Shaping a nanobody against a DUF5615 domain

How can a binder grip a site that mixes oily side chains, charged groups and the exposed backbone of a strand? Each calls for a different partner: nonpolar packing, an opposite charge or well-aligned hydrogen bonds. A nanobody faces all three on this target, a DUF5615 domain-containing protein from Gemmatimonadales. All structures and binding effects here are computed, not measured, and may be mistaken.

Target sequence: MRLLADENIPLATVRALRSAGHDVYSAAEANPGAADAVHIERAIREDRLLITFDRDFGELAVRGKERPEAGVLLLRFIPKAAAEVTDLLLALLARSDVKWQGHISIIDGVHVRQRPI

Starting nanobody: QVQLVESGGGSVQAGGSLRLSCVASGDISSILIFGWFRQAPGKEREGVAALNTRFGSTYYADSVKGRFTVSLDNAKNTVYLQMNSLKPEDTALYYCAATRLLVVIELDESAFDYWGQGTQVTVSA

This is the structural model for those sequences.
């Protein structure tokens, strides 16, 4: 999948997602310290699924005139290690029964809740 | 094959406490989420609490948050639901459920492959 990982997504997780065949743009690698709006605009322009820990960032992404149609993944749990983020995202993104496009998806470490953008 | 057996249900006055137990047996090493569901008379079954055994993450429905605690004793293969400050609206048949999925969508009961028979909780005013 085409993904945009915000600055708080571990680089080890980004590398694992790439090894699994995903096209990942990492804000931590490419544009550290850029405003949230810059990352949202890139996700829209490049049709990337936006992955973030930041609730305010996720909410901002769905309130604009242009919205990330590929979707938003909002991680709402506190990981103990980068491996937990990696394992969760690999398992979720391998699910063929989940439609990420057009949804904000909230993940709490147990379940995923989805709302239309 | 997984078997789940609930116990600890009963009758209690409002404000009281109960601890439900769910003993898991069989091929349980691949179980990743235990859930507690409840069904009040005339209502759909709803998810109440869940625990991810790999991450230790927990979930609680808003109606029970701060009052209920889910936990796991690995040595006994037992999942607990500690229910404090019980209210009449907590009256329901409580089910333990389990799945091999790492995460579930919308805490949907269809994601859970293994179910106990339920234990009744009755809270009187």
């Amino acid at each position: 999948m085409r993904l945009l990982a915000d600055e708080n997504i571990p680089l080890a997780t980004v590398r694992a997602l790439r090894s699994a065949g995903h096209d990942v743009y990492s804000a931590a690698e490419a544009n550290p310290g850029a405003a949230d709006a810059v990352h949202i605009e890139r996700a829209i322009r490049e049709d990337r699924l936006l992955i973030t820990f930041d609730r305010d960032f996720g909410e901002l992404a769905v309130r604009g005139k242009e919205r990330p149609e590929a979707g938003v993944l909002l991680l709402r749990f506190i990981p103990k290690a980068a491996a937990e983020v990696t394992d969760l995202l690999l398992a979720l993104l391998a699910r063929s029964d989940v439609k990420w496009q057009g949804h904000i998806s909230i993940i709490d470490g147990v379940h995923v809740r989805q709302r239309p953008i | 094959q997984v078997q789940l057996v609930e116990s600890g249900g009963g009758s209690v006055q409002a404000g009281g406490s109960l601890r439900l137990s769910c003993v898991a047996s069989g091929d349980i090493s691949s179980i990743l989420i235990f859930g507690w569901f409840r069904q009040a008379p005339g209502k759909e079954r709803e998810g109440v609490a869940a625990l991810n055994t790999r991450f230790g993450s927990t979930y609680y429905a808003d109606s029970v948050k701060g009052r209920f605690t889910v936990s796991l004793d690995n040595a006994k293969n037992t999942v607990y639901l500690q229910m404090n400050s019980l209210k009449p609206e907590d009256t329901a048949l409580y089910y333990c459920a389990a799945t091999r999925l790492l995460v579930v969508i919308e805490l949907d009961e269809s994601a859970f492959d293994y179910w106990g028979q339920g234990t009744q909780v009755t809270v009187s005013a």

Residues are numbered sequentially along each chain, not by an antibody scheme. The nanobody meets the target mainly through its CDR2 and CDR3 loops. Each candidate is built from the running best, initially the starting design, and compared with it.

1. Does the binder lose affinity when Ile33, a CDR1 residue resting on target Val110, is changed to Trp? Yes, predicted affinity falls, and Ile stays. The candidate cannot be placed reliably on the target, so its contacts are unknown. The bulky indole may not fit the space that Ile occupies.

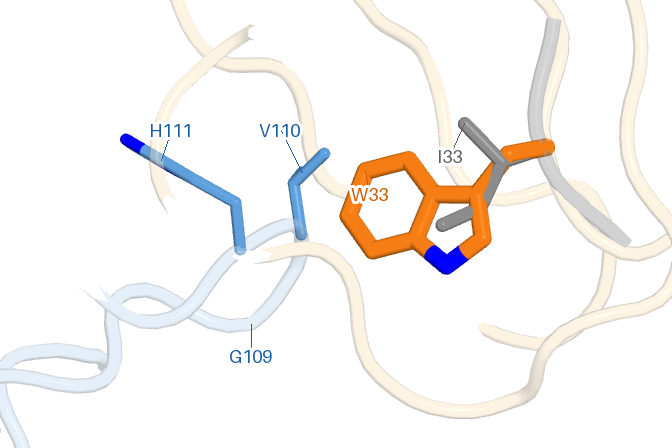
Ile33 to Trp, overlaid on the earlier pose near target Gly109, Val110 and His111, with the old side chain gray, the new one orange and target residues blue. In every panel, a dashed line is a polar contact in that particular model; the description keeps to bonds found in a majority of the models.

2. What do Thr58 to Phe and Val104 to Pro together do to binding? Thr58 in CDR2 grazes target Val110, while Val104 in CDR3 pairs its backbone with target Val110 and Val112 and lies against His111. The changes severely impair predicted binding, and both are dropped. No dependable bound structure emerges. Proline lacks a backbone NH and could break the strand pairing, although its effect cannot be separated from that of Phe58.

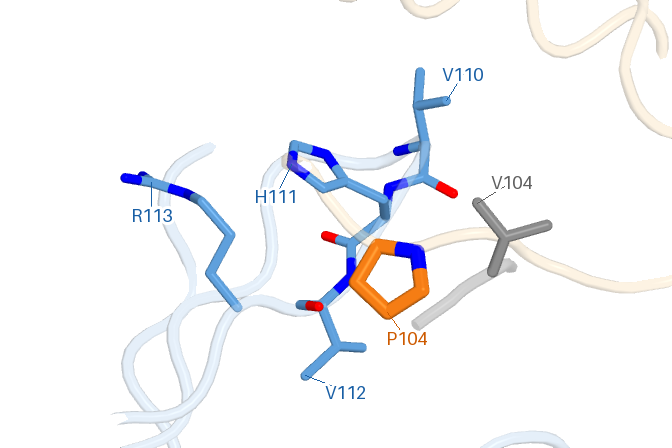
Val104 to Pro, overlaid on the earlier pose beside target Val110, His111, Val112 and Arg113.

3. Suppose Ile105, which sits in CDR3 against target Val98 and Val112, is changed to Val: what happens? Probably little, according to the prediction, and Ile stays. The shorter Val only brushes target Arg95, Val98 and Val112, suggesting that close packing here contributes little.

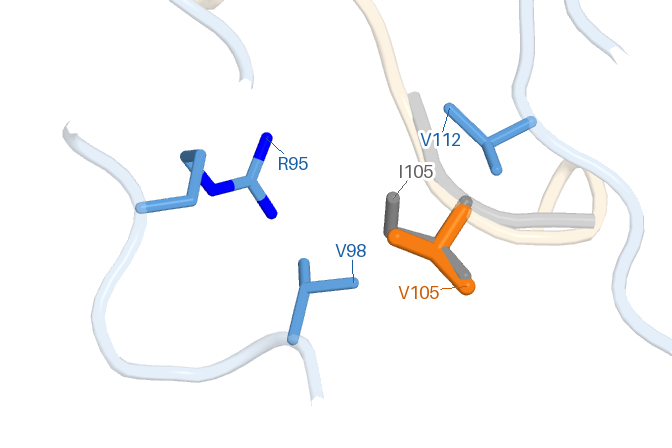
Ile105 to Val, with target Arg95, Val98 and Val112.

4. Does a candidate with Val103 to Ile and Ala111 to Gly, both in CDR3, lose affinity? Val103 touches target Leu88 and Leu92 and makes a backbone hydrogen bond to Arg95, while binder Ala111 has no lasting target contact. No, it gains predicted affinity and becomes the running best. Ile103 keeps those contacts and adds target Val110, His111 and Val112, while Gly111 stays out of contact. The extra carbon plausibly fills space between helix and strand, but neither change is tested alone.

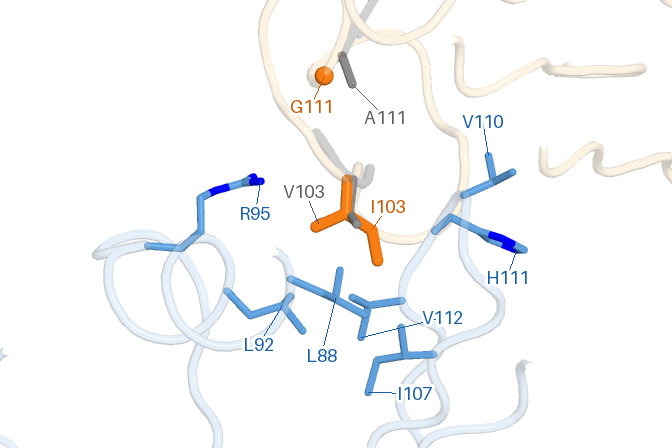
Val103 to Ile and Ala111 to Gly, with target residues including Leu88, Leu92, Val110 and Val112.

5. What does changing Leu107 to Gly do, given that this CDR3 leucine leans on target His111? It enhances predicted binding and is carried forward. Gly makes no stable target contact, but neighbouring Glu106 gains packing with target His111 and a salt bridge to Arg113, giving up a hydrogen bond to the Gln114 backbone. Binder Phe55 also reaches target Ala83. Removing the side chain may give Glu106 the room or flexibility to settle better.

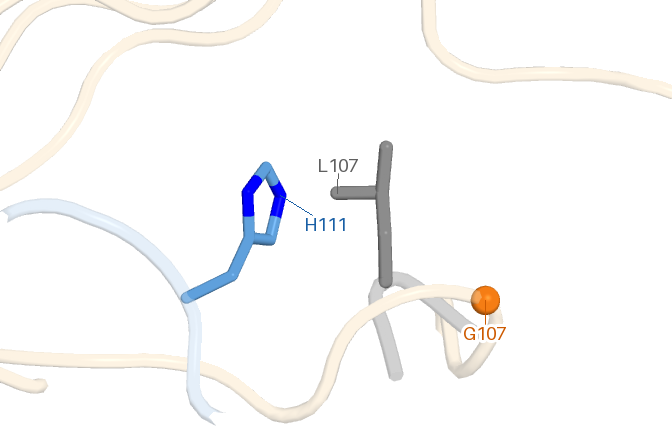
Leu107 to Gly, with target His111.

6. Suppose Ile105 to Phe and Glu106 to Leu are introduced together: how does binding respond? Ile105 now touches target Val112, while Glu106 pairs with that residue's backbone, contacts target His111, forms the Arg113 salt bridge and lies near the like-charged target Asp108. Binding is predicted to weaken, so neither is kept. Phe105 touches target Val98 and Val112, Leu106 retains the packing and backbone bond, and several CDR2 contacts shift. Losing the salt bridge may outweigh any relief from charge repulsion, though this pair alone cannot show which change is responsible.

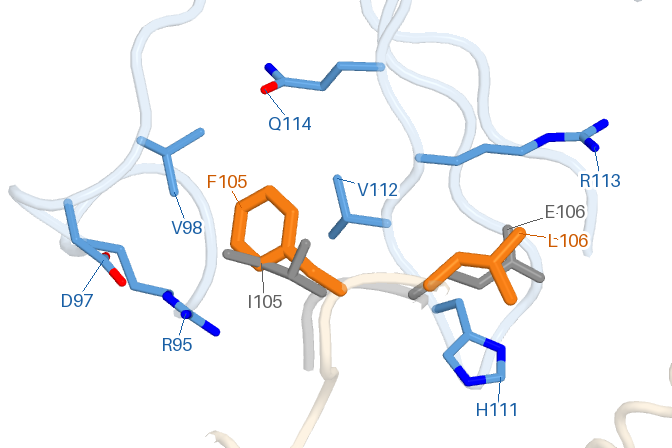
Ile105 to Phe and Glu106 to Leu, with target residues including Val98, His111, Val112 and Arg113.

7. Is affinity lost when Ile105, lying against target Val112, is changed to Leu? No, predicted affinity is about the same, and the running best stands. Leu touches the same valine, while contacts elsewhere, mostly in CDR2, rearrange. As with Val, the exact shape of an aliphatic side chain seems unimportant here.

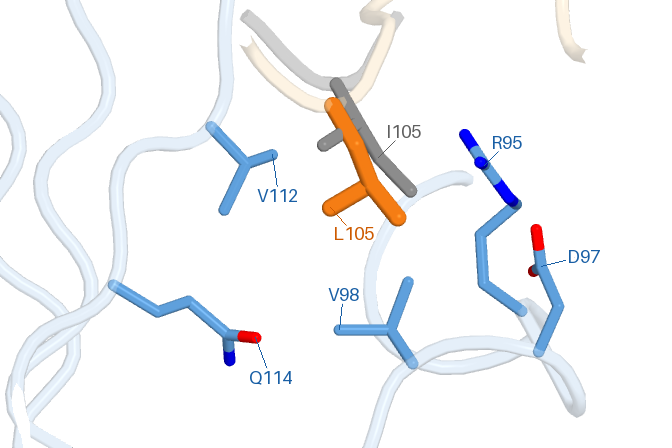
Ile105 to Leu, with target residues including Val98, Val112 and Gln114.

8. What does Arg54 to Gly do to binding, where the CDR2 arginine forms a salt bridge with target Asp87? It impairs predicted binding, and Arg stays. Gly has no persistent contact with the target. The missing charge pair is the likely cause, although a more flexible loop could contribute.

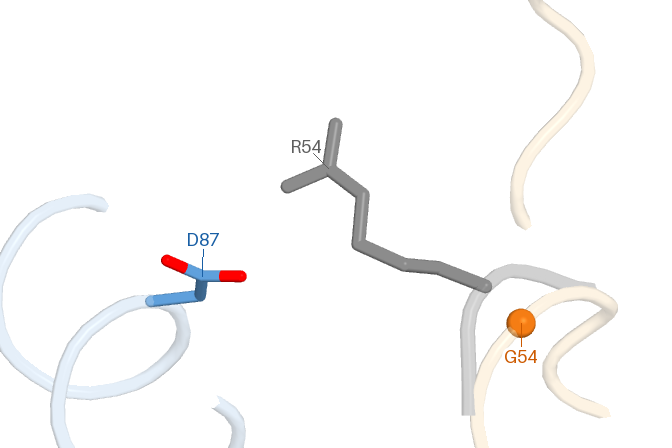
Arg54 to Gly, with target Asp87.

9. Suppose Tyr59, the CDR2 residue covering target Val110 and His111, is changed to Leu: what follows? Binding is expected to weaken, and the change is dropped. Leu still touches both residues and adds target Asp108, with other contacts shifting around it. A flat aromatic ring may suit this surface better than a branched chain, even one that touches more residues.

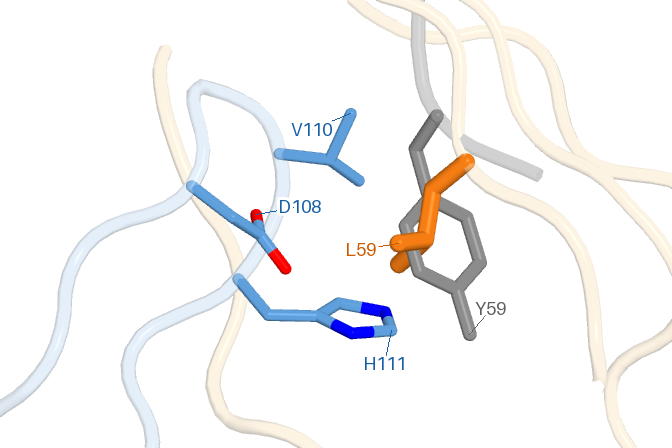
Tyr59 to Leu, with target Asp108, Val110 and His111.

10. Does the binder lose affinity with Leu32 to Asn, at a CDR1 position that makes no regular target contact? No, predicted affinity rises, and this becomes the running best. Asn32 also stays off the target. Binder Asn52 regains a hydrogen bond to the target Gly109 backbone, binder Phe55 trades target Ala83 and Asp87 for Phe77 and Leu88, and binder Ser57 loses a hydrogen bond to target Glu84. An indirect effect on the loops is possible, but similar shifts occur in candidates that do not improve, so the contacts leave the gain unexplained.

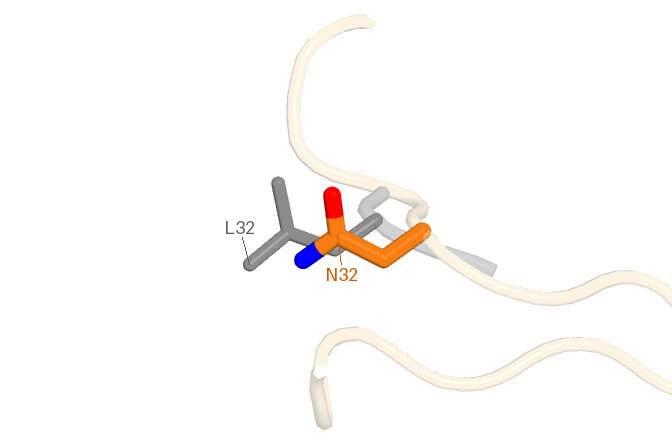
Leu32 to Asn, with no target residue near enough to be drawn.

11. What is the effect of changing Asn52, with its hydrogen bond from CDR2 to the target Gly109 backbone, to Lys? Predicted binding suffers, so Asn stays. Lys keeps that bond and adds packing against target Val110. Binder Ser57 and Leu102 gain contacts with the target helix, but Phe55 loses target Phe77 and Leu88, and Ser57 leaves Gly109. The longer, charged side chain may push its neighbours out of position.

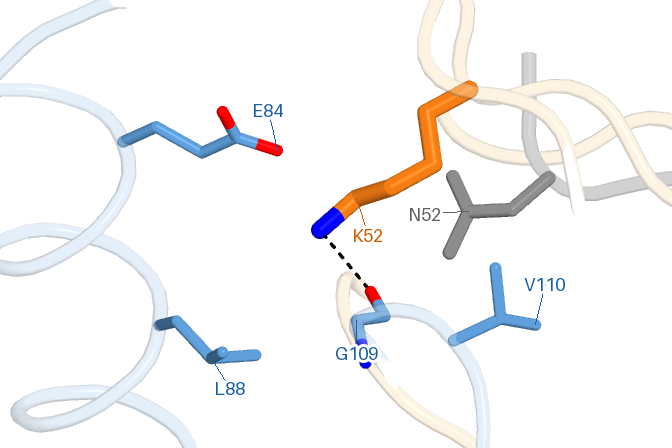
Asn52 to Lys, with target Glu84, Leu88, Gly109 and Val110.

12. Suppose Leu102 in CDR3, which only skims target Asp87, Leu88 and Ala91, is changed to Tyr: what happens to binding? It is predicted to weaken, and Leu is retained. Tyr settles against all three residues, but binder Leu101 loses its contact with target Arg95. Accommodating the ring may displace the loop at a cost greater than the new packing repays.

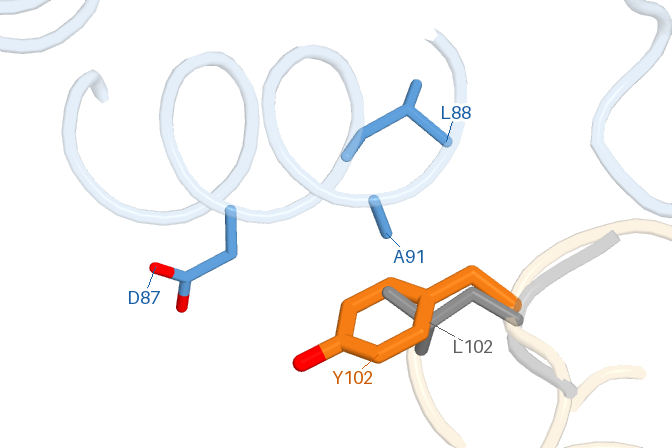
Leu102 to Tyr, with target Asp87, Leu88 and Ala91.

13. Does changing Tyr59 to Trp, over target Val110 and His111, cost affinity? No, computed affinity is roughly preserved, and the running best keeps Tyr. Trp covers the same two residues, so a larger aromatic face appears to fit without adding anything useful.

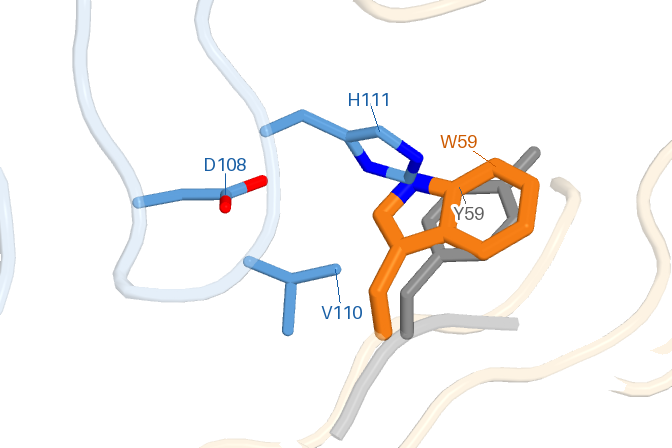
Tyr59 to Trp, with target Asp108, Val110 and His111.

14. What does Tyr59 to Phe do at that same contact with target Val110 and His111? It leaves predicted binding essentially unchanged, and Tyr again stays. Phe keeps both contacts without a hydroxyl. Taken with the Leu and Trp candidates, this points to the ring as the useful feature.

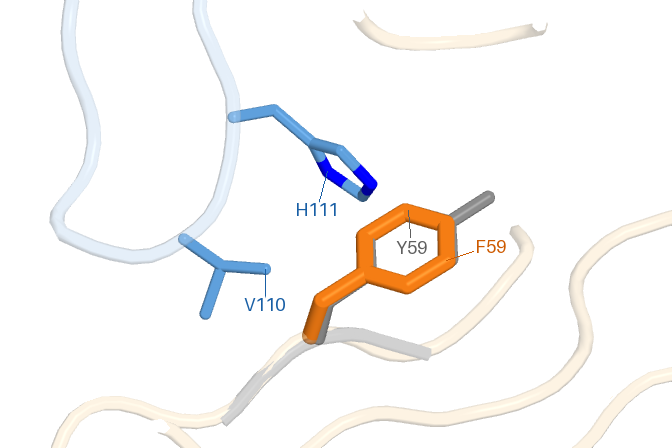
Tyr59 to Phe, with target Val110 and His111.

15. Suppose Glu106 to Leu is introduced alone: what becomes of binding? The glutamate lies against target His111 and Arg113, pairs with the Val112 backbone and forms a salt bridge with Arg113. Binding is predicted to weaken, and Glu stays. Leu preserves the packing and backbone bond but cannot pair charges. Binder Phe55, Leu101 and Ile105 also lose contacts, while Leu102 gains target Ala91. The lost salt bridge is the likeliest cause, and it could also account for candidate 6.

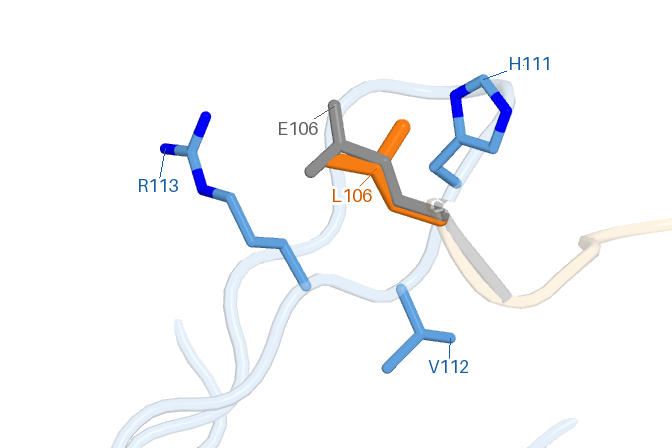
Glu106 to Leu, with target His111, Val112 and Arg113.

The best design overall is candidate 10, which carries Leu32 to Asn, Val103 to Ile, Leu107 to Gly and Ala111 to Gly. Its predicted binding is far better than that of the starting design, and its interface is modelled with confidence.

Final nanobody: QVQLVESGGGSVQAGGSLRLSCVASGDISSINIFGWFRQAPGKEREGVAALNTRFGSTYYADSVKGRFTVSLDNAKNTVYLQMNSLKPEDTALYYCAATRLLIVIEGDESGFDYWGQGTQVTVSA

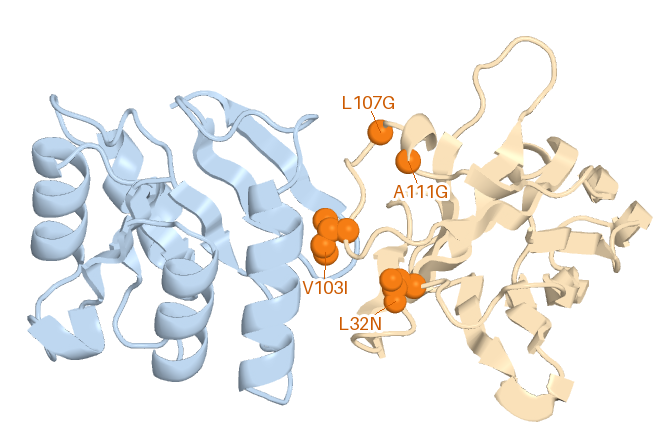
The whole final complex, with the target pale blue, the binder pale orange and side chains that differ from the start as orange spheres.

What, then, does this target want from a binder? The predictions favor a CDR3 that pairs with the target strand, using the backbones of binder Val104 and Glu106 against target Val110 and Val112. Alongside it they favor a branched nonpolar residue at binder position 103, where Ile reaches from target Leu88 and Leu92 across to the strand. Two charge pairs appear to support this core: binder Arg54 with target Asp87, and binder Glu106 with target Arg113.

Elsewhere on the binder, the predictions favor an aromatic ring at 59 and the compact Asn at 52, with Phe55 modelled against target Phe77, Glu84 and Leu88. Position 105 accepts Ile, Val or Leu. Gly at 107 and Asn at 32 are preferred to Leu, although neither holds the target directly. The changes to avoid are those that remove either salt bridge, put Trp at 33, Lys at 52, Leu at 59 or Tyr at 102, and probably any that place proline in the paired strand.